Interviewer: The target is a DUF2007 domain-containing protein from Desulforamulus, possibly just one domain of it: MFCPKCKCEYREGFTVCADCKIQLVDELQEEIPQNKEYIQYVYIMSSLNPGEITFIKSILESENITYYIKGENNLYTPLTEPARVMVSKEQAELVKVLLREL

The starting binder is this nanobody, numbered sequentially along its chain: EVQLVESGGGLVQAGGSLRLSCAASGSTSPSIMMRWYRQAPGKQRELVASINSYGTIYYVDSVKGRFTISRDNAENTLYLQMNSLKPEDTAVYYCWDLRYLGGYEAYWGQGTQVTVSS

In silico complex, binder last:
Amino acid sequence: MFCPKCKCEYREGFTVCADCKIQLVDELQEEIPQNKEYIQYVYIMSSLNPGEITFIKSILESENITYYIKGENNLYTPLTEPARVMVSKEQAELVKVLLREL
Amino acid sequence: EVQLVESGGGLVQAGGSLRLSCAASGSTSPSIMMRWYRQAPGKQRELVASINSYGTIYYVDSVKGRFTISRDNAENTLYLQMNSLKPEDTAVYYCWDLRYLGGYEAYWGQGTQVTVSS
């Protein structure tokens, strides 16, 4: 369930956004940029270690890297699915060097 | 070609301090990021600290509060102040420098030995 105003995700059983006081929806509408610019993401690495993911996030943020962590919630389950670090295609070569010797 | 020269290593008793320096030469391109690494005997090289062009600093947990990374842009020199040294800090310490010279290029220094006796 999602708040259509603040875009926050809520667990099953919630019907109203606590902050915005509006009804939650099952799916957010896709927002299309006005200039139609799209960020292409590429895979860099996987990790099963939440501490490593936190460390990588801090490095990427300090270098103003456009990134997201695919499957980050998997790190808190008994399943063995890793989280995947995805970065913008334009910054992929810089990120590979930043992370190579960690 | 960038050349990195570390200095300031040596033998020190536990609880002591050392200050490492790394002088960079051979390029006018600014550094994107500089780091200190260390490699203890029989271990893989590990990150110790980093500082980027914005002045953002990062430390590995084992050295937080004891080590201070800094740099002098005018002198093109990286520093590591190491306080409250422990025998487990014993390693060869390496300087690392990332630059863009027609592509991303990382440079390593030769290393300087730090030995902490109990």

Where does it sit?

Designer: On a mostly helical surface. The target offers hydrophobic F55, I59, L94, V97, L98 and L102, alongside polar S62, E63, N64, E93, R100 and E101. All structures and binding effects here are computed, not measured.

Interviewer: The first mutant combines Y58→R in the nanobody's CDR2 with Y104→I in CDR3. What happens?

Designer: Y58 rests on target F55, and Y104 on target E93 and L94. Predicted affinity falls sharply, and no reliable pose emerges. Losing either aromatic ring, or placing a charge beside F55, could be responsible.

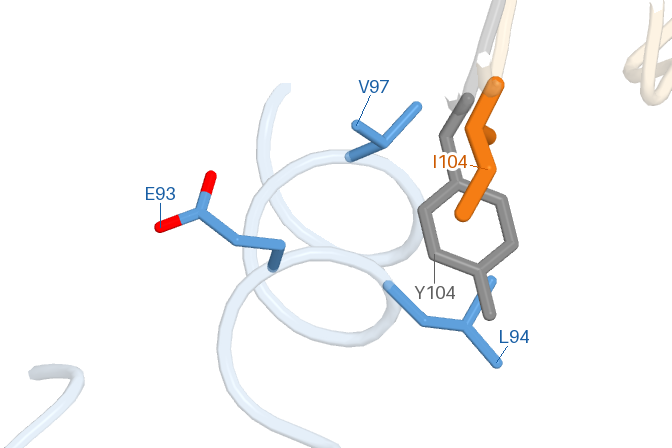
Y104→I near target E93, L94 and V97, with the old side chain gray, the new one orange and target residues blue. The close-ups each come from a single predicted structure, whose polar contacts are dashed; the text goes by what most predictions agree on, which may be fewer bonds.

Interviewer: And Y58→I alone, opposite target F55?

Designer: Predicted affinity rises. Isoleucine keeps that contact and adds target I59, so a compact, branched hydrocarbon seems to suit this patch. The mutant becomes the parent sequence for further replacements.

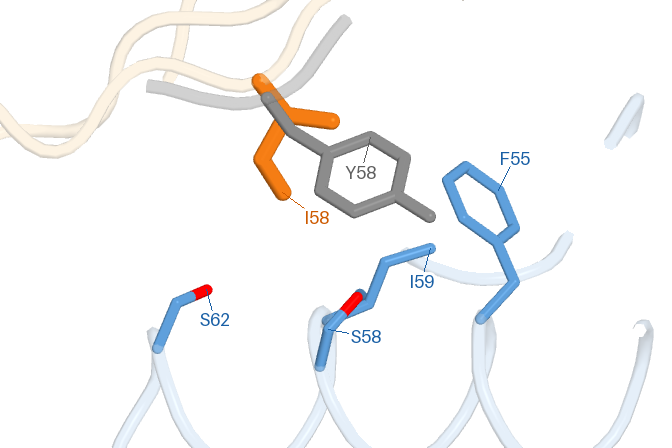
Y58→I with target F55, S58, I59 and S62.

Interviewer: What about N52→S in CDR2 with L98→V in CDR3?

Designer: N52 hydrogen-bonds to target E63 and the S62 backbone, while the binder's L98 touches target V97. Predicted affinity increases, and both replacements carry forward. Serine keeps the backbone bond, and valine still meets V97. Binder I32 now reaches target L94, and binder S53 and Y37 gain hydrogen bonds to target E63 and E101. Smaller side chains may let the surfaces settle closer.

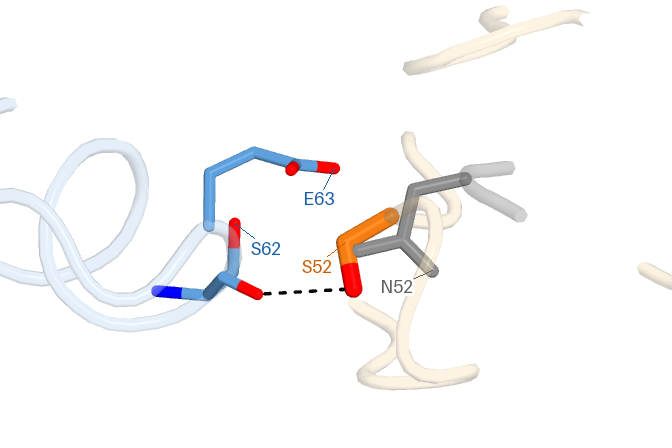
N52→S beside target S62 and E63.

Interviewer: I57→T in CDR2 with E105→D in CDR3?

Designer: I57 has no lasting target contact, and E105 only grazes target V97. Predicted affinity is higher, so both join the parent sequence. D105 forms a salt bridge with target R100, and binder M33 gains target I59. T57 makes no steady contact, so the charge pair is the likelier explanation, though it isn't isolated.

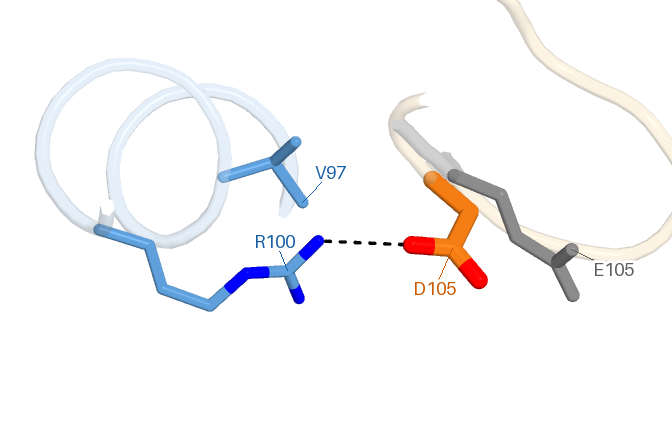
E105→D near target V97 and R100.

Interviewer: How do I32→L and R35→M fare in CDR1?

Designer: I32 lies against target L94. R35 hydrogen-bonds to the backbone of target L98 and touches L102. The pair is strongly disfavored by the calculation, with no dependable pose. Methionine cannot replace arginine's hydrogen bond, although the leucine may also contribute.

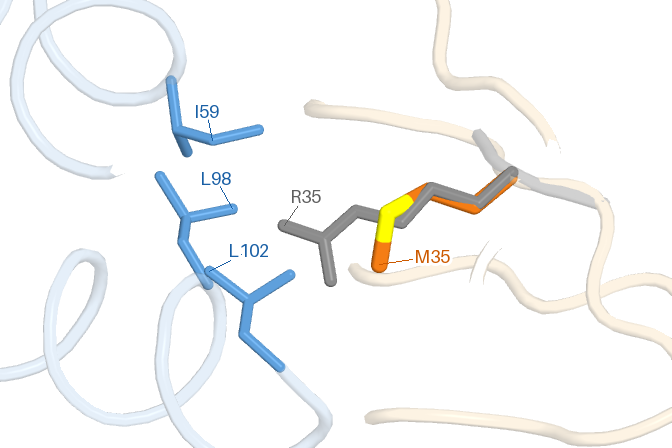
R35→M overlaid on the parent's pose, with target I59, L98 and L102.

Interviewer: What if R35→V is the only replacement at that contact with target L98 and L102?

Designer: Predicted affinity falls steeply, and the pose is uncertain. Changing this arginine is enough by itself, probably because valine has neither its reach nor its hydrogen-bond donors.

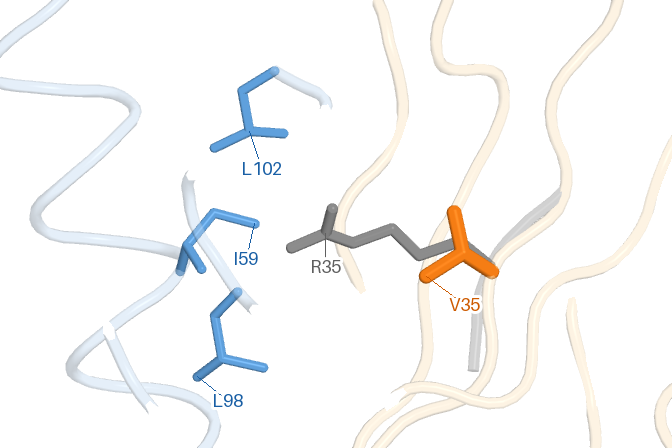
R35→V superimposed on the parent's pose, with target I59, L98 and L102.

Interviewer: Back in CDR2, S53→L with Y54→E?

Designer: S53 bonds to target E63 through both backbone and side chain, and Y54 covers target E63 and N64. Predicted affinity is much lower. The new residues barely reach the target, and binder S52 loses its backbone bond. Leucine lacks the hydroxyl, and glutamate may be repelled by E63.

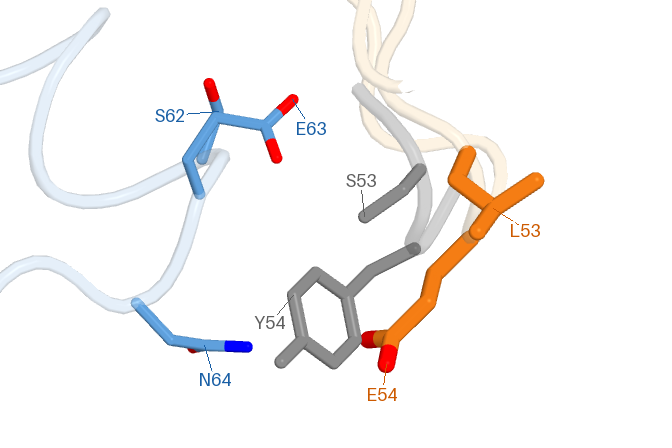
S53→L and Y54→E near target S62, E63 and N64.

Interviewer: S50→M and S52→H, in the same loop?

Designer: S50 skims target I59, while S52 nestles against target S62 and E63, bonding to the S62 backbone. Predicted affinity decreases greatly. Methionine reaches target F55 and I59, and histidine keeps the bond, but the pose shifts and binder M33 loses target I59 and E63. The added bulk may displace the nanobody.

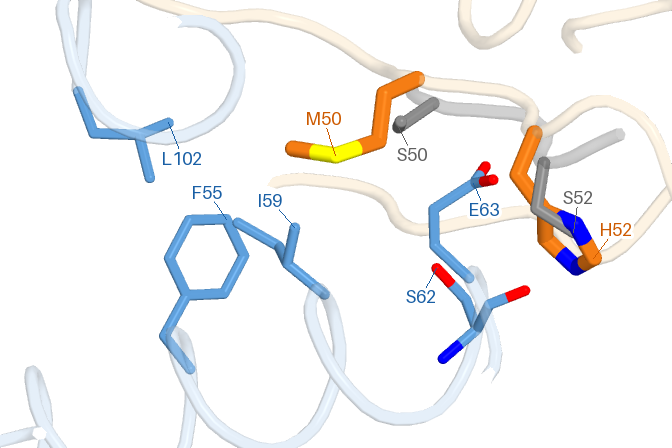
S50→M and S52→H with target F55, I59, S62, E63 and L102.

Interviewer: What does W96→R do in CDR3?

Designer: The tryptophan lies against target L98 and E101. Predicted affinity drops a long way, leaving no trustworthy pose. Arginine could in principle pair with E101, but a broad ring apparently matters more here.

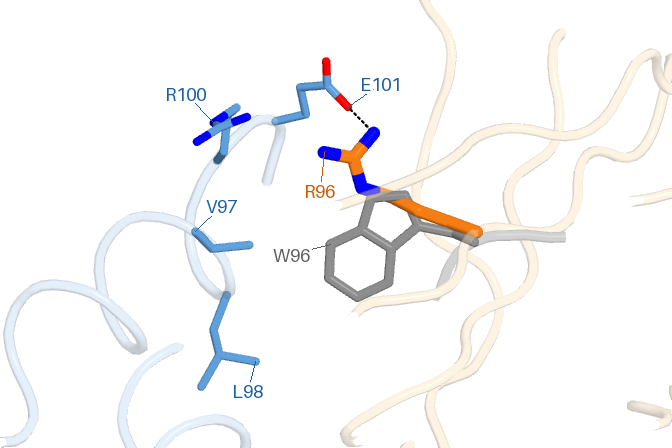
W96→R near target V97, L98, R100 and E101.

Interviewer: And Y104→P?

Designer: That replaces the ring on target E93 and L94. It is heavily disfavored by the calculation, with no convincing placement. Both mutants lacking this tyrosine suggest that its ring matters, though proline may also distort CDR3.

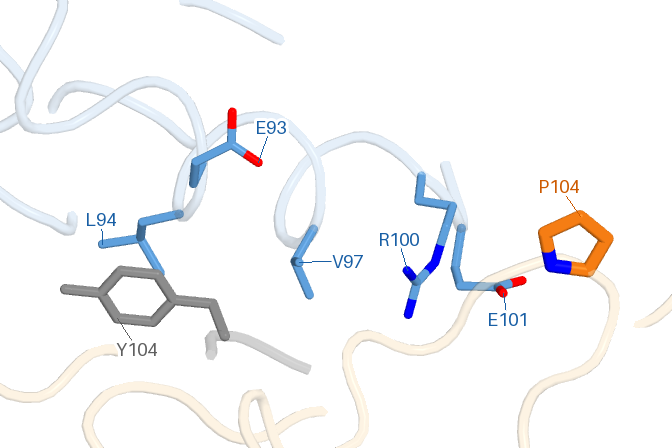
Y104→P laid onto the parent's pose, with target E93, L94, V97, R100 and E101.

Interviewer: Take S53→R in CDR2 with A106→L in CDR3.

Designer: S53 has its bonds to target E63, and A106 brushes target V97 and R100. Predicted affinity is lower. Arginine makes a salt bridge with E63, but leucine only grazes R100. Binder D105 loses its own bridge, and W96 loses target L98. The new charge pair seems not to offset the disturbance to CDR3.

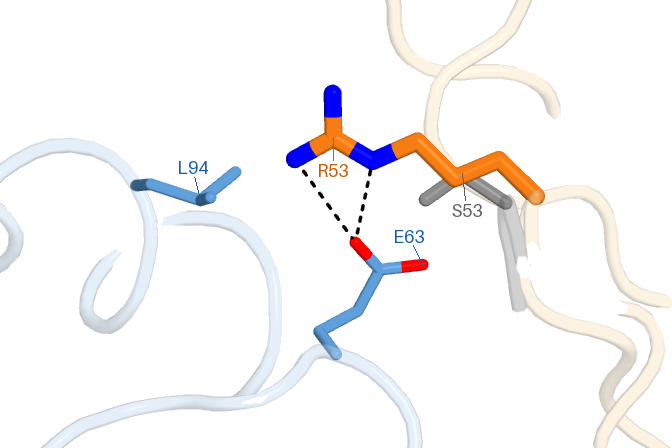
S53→R with target E63 and L94.

Interviewer: S52→N together with I58→L?

Designer: S52 sits against target S62 and E63, and I58 against target F55, S58 and I59. Predicted affinity decreases. Leucine retains those partners and asparagine adds a bond to E63, but binder S53 loses its bonds there. Asparagine may be displacing its neighbor.

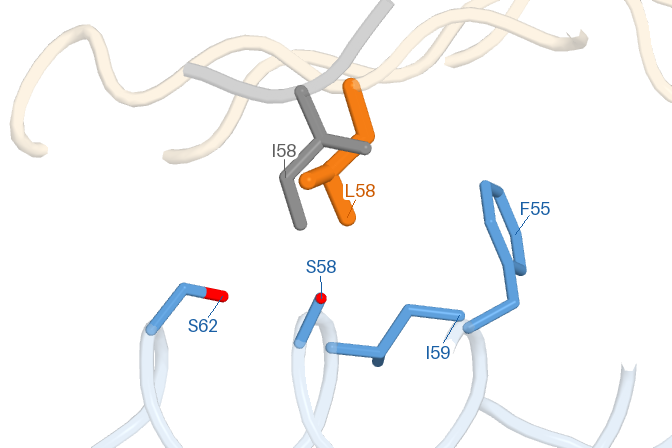
I58→L with target F55, S58, I59 and S62.

Interviewer: And S52→N with V98→L, restoring both starting residues?

Designer: Besides serine's contacts, this involves binder V98, which touches target V97 and L98. Predicted affinity falls markedly. Leucine retains only V97, binder I32 loses target L94, and Y37 loses its bond to target E101. That supports a closer fit for the smaller pair, without separating their contributions.

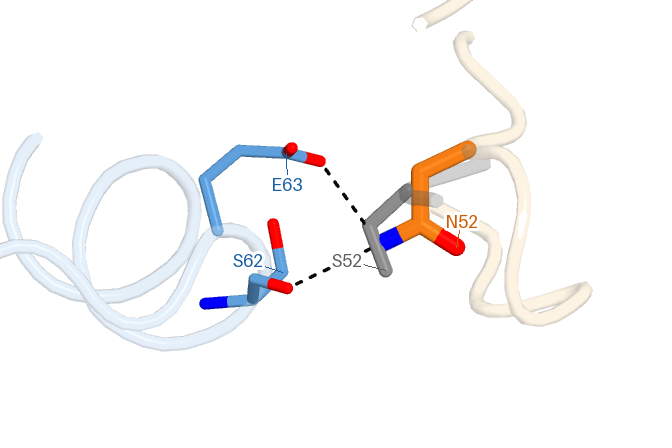
S52→N next to target S62 and E63.

Interviewer: What about S50→I with Y54→K?

Designer: S50 hardly reaches target I59, and Y54 leans on target E63 and N64. Predicted affinity is essentially unchanged, and the parent sequence stays. Isoleucine meets I59 as binder M33 loses it, while lysine bonds to target N64 and the E61 backbone. Gains and losses may cancel.

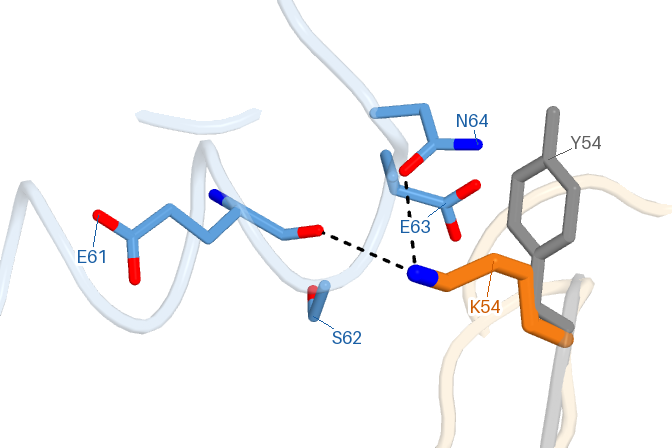
Y54→K with target E61, S62, E63 and N64.

Interviewer: S52→P with V98→M?

Designer: S52 bonds to the target's S62 backbone, and V98 rests on target V97 and L98. Predicted affinity is far lower. The nanobody adopts another pose, with proline on target E61 and methionine on target T66. Losing the hydroxyl and lengthening the CDR3 side chain could each spoil the original fit.

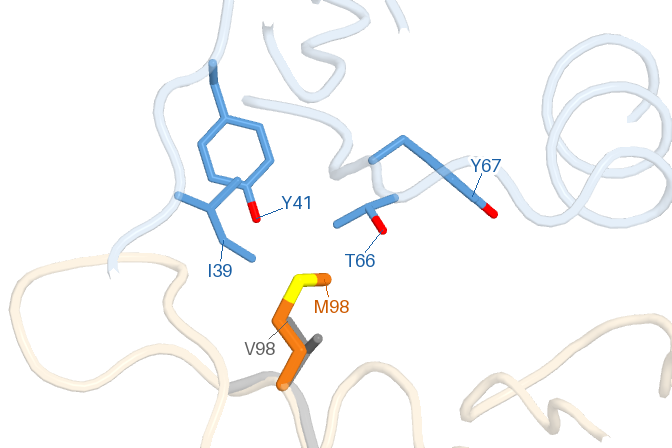
V98→M with the old binder laid onto the new pose, near target I39, Y41, T66 and Y67.

Interviewer: R35→W, facing target L98 and L102?

Designer: It is strongly disfavored by the calculation. Tryptophan only skims L98, without the backbone bond. As with methionine and valine, hydrophobic surface seems no substitute for arginine's long, polar reach.

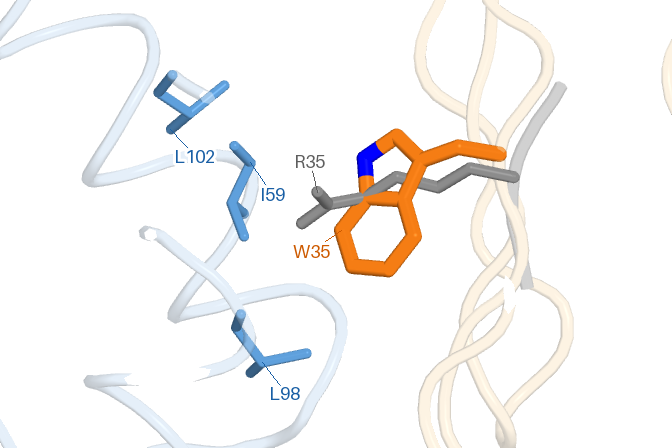
R35→W near target I59, L98 and L102.

Interviewer: I32→P with S52→T?

Designer: I32 contacts target L94, and S52 bonds to target S62. Predicted affinity decreases substantially. Proline misses L94, threonine stays in place without the bond, and binder S53 loses its bonds to target E63. An extra methyl may crowd this spot, or proline may reshape CDR1.

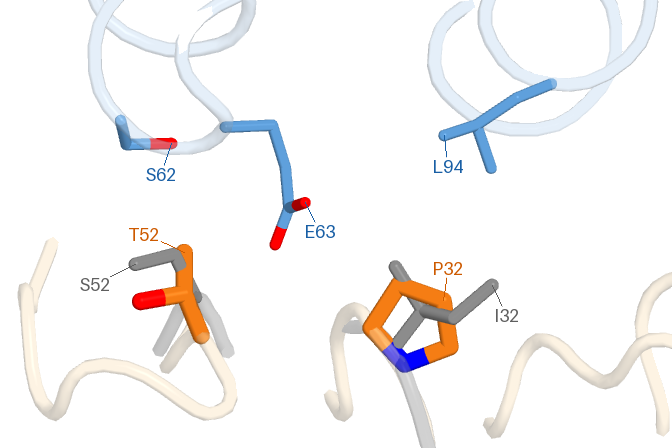
I32→P and S52→T with target S62, E63 and L94.

Interviewer: And I32→V with S52→K, at those same contacts?

Designer: Predicted affinity is much lower, and no credible pose remains to explain why. Lysine may be too long for serine's space, or valine too short to reach target L94.

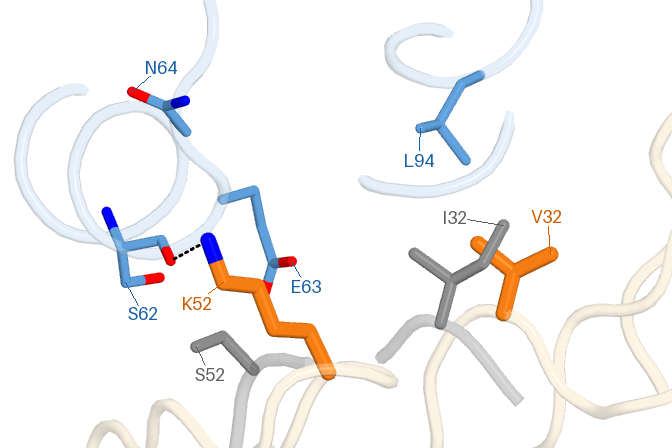
I32→V and S52→K with target S62, E63, N64 and L94.

Interviewer: Which design comes out best overall?

Designer: The one carrying N52→S, I57→T, Y58→I, L98→V and E105→D. Its predicted affinity is far higher than the start's, and its interface is modelled with confidence.

Its sequence is: EVQLVESGGGLVQAGGSLRLSCAASGSTSPSIMMRWYRQAPGKQRELVASISSYGTTIYVDSVKGRFTISRDNAENTLYLQMNSLKPEDTAVYYCWDVRYLGGYDAYWGQGTQVTVSS

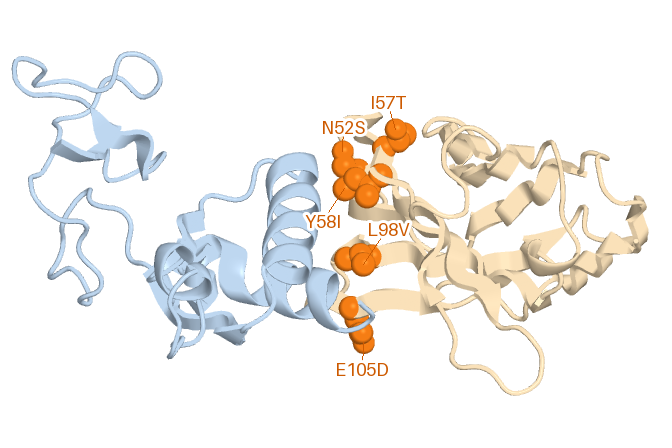
The final complex, with the target pale blue, the binder pale orange and side chains that differ from the start as orange spheres.

Interviewer: So what does this target want from a binder?

Designer: The predictions favor compact hydrophobic side chains, with binder I58 on target F55 and I59, V98 on target V97 and L98, and I32 on target L94. They favor aromatic rings at binder W96, over target L98 and E101, and Y104, over target E93 and L94.

For polar contacts, they favor binder R35 reaching the target's L98 backbone, small serines at 52 and 53 against target S62 and E63, and D105 opposite target R100. Several of these preferences rest on paired replacements, so they are less certain individually.

They argue against replacing binder R35, W96 or Y104, enlarging 52 or 98, and probably placing an acid beside target E63. A new contact is not favored when it costs the surrounding fit.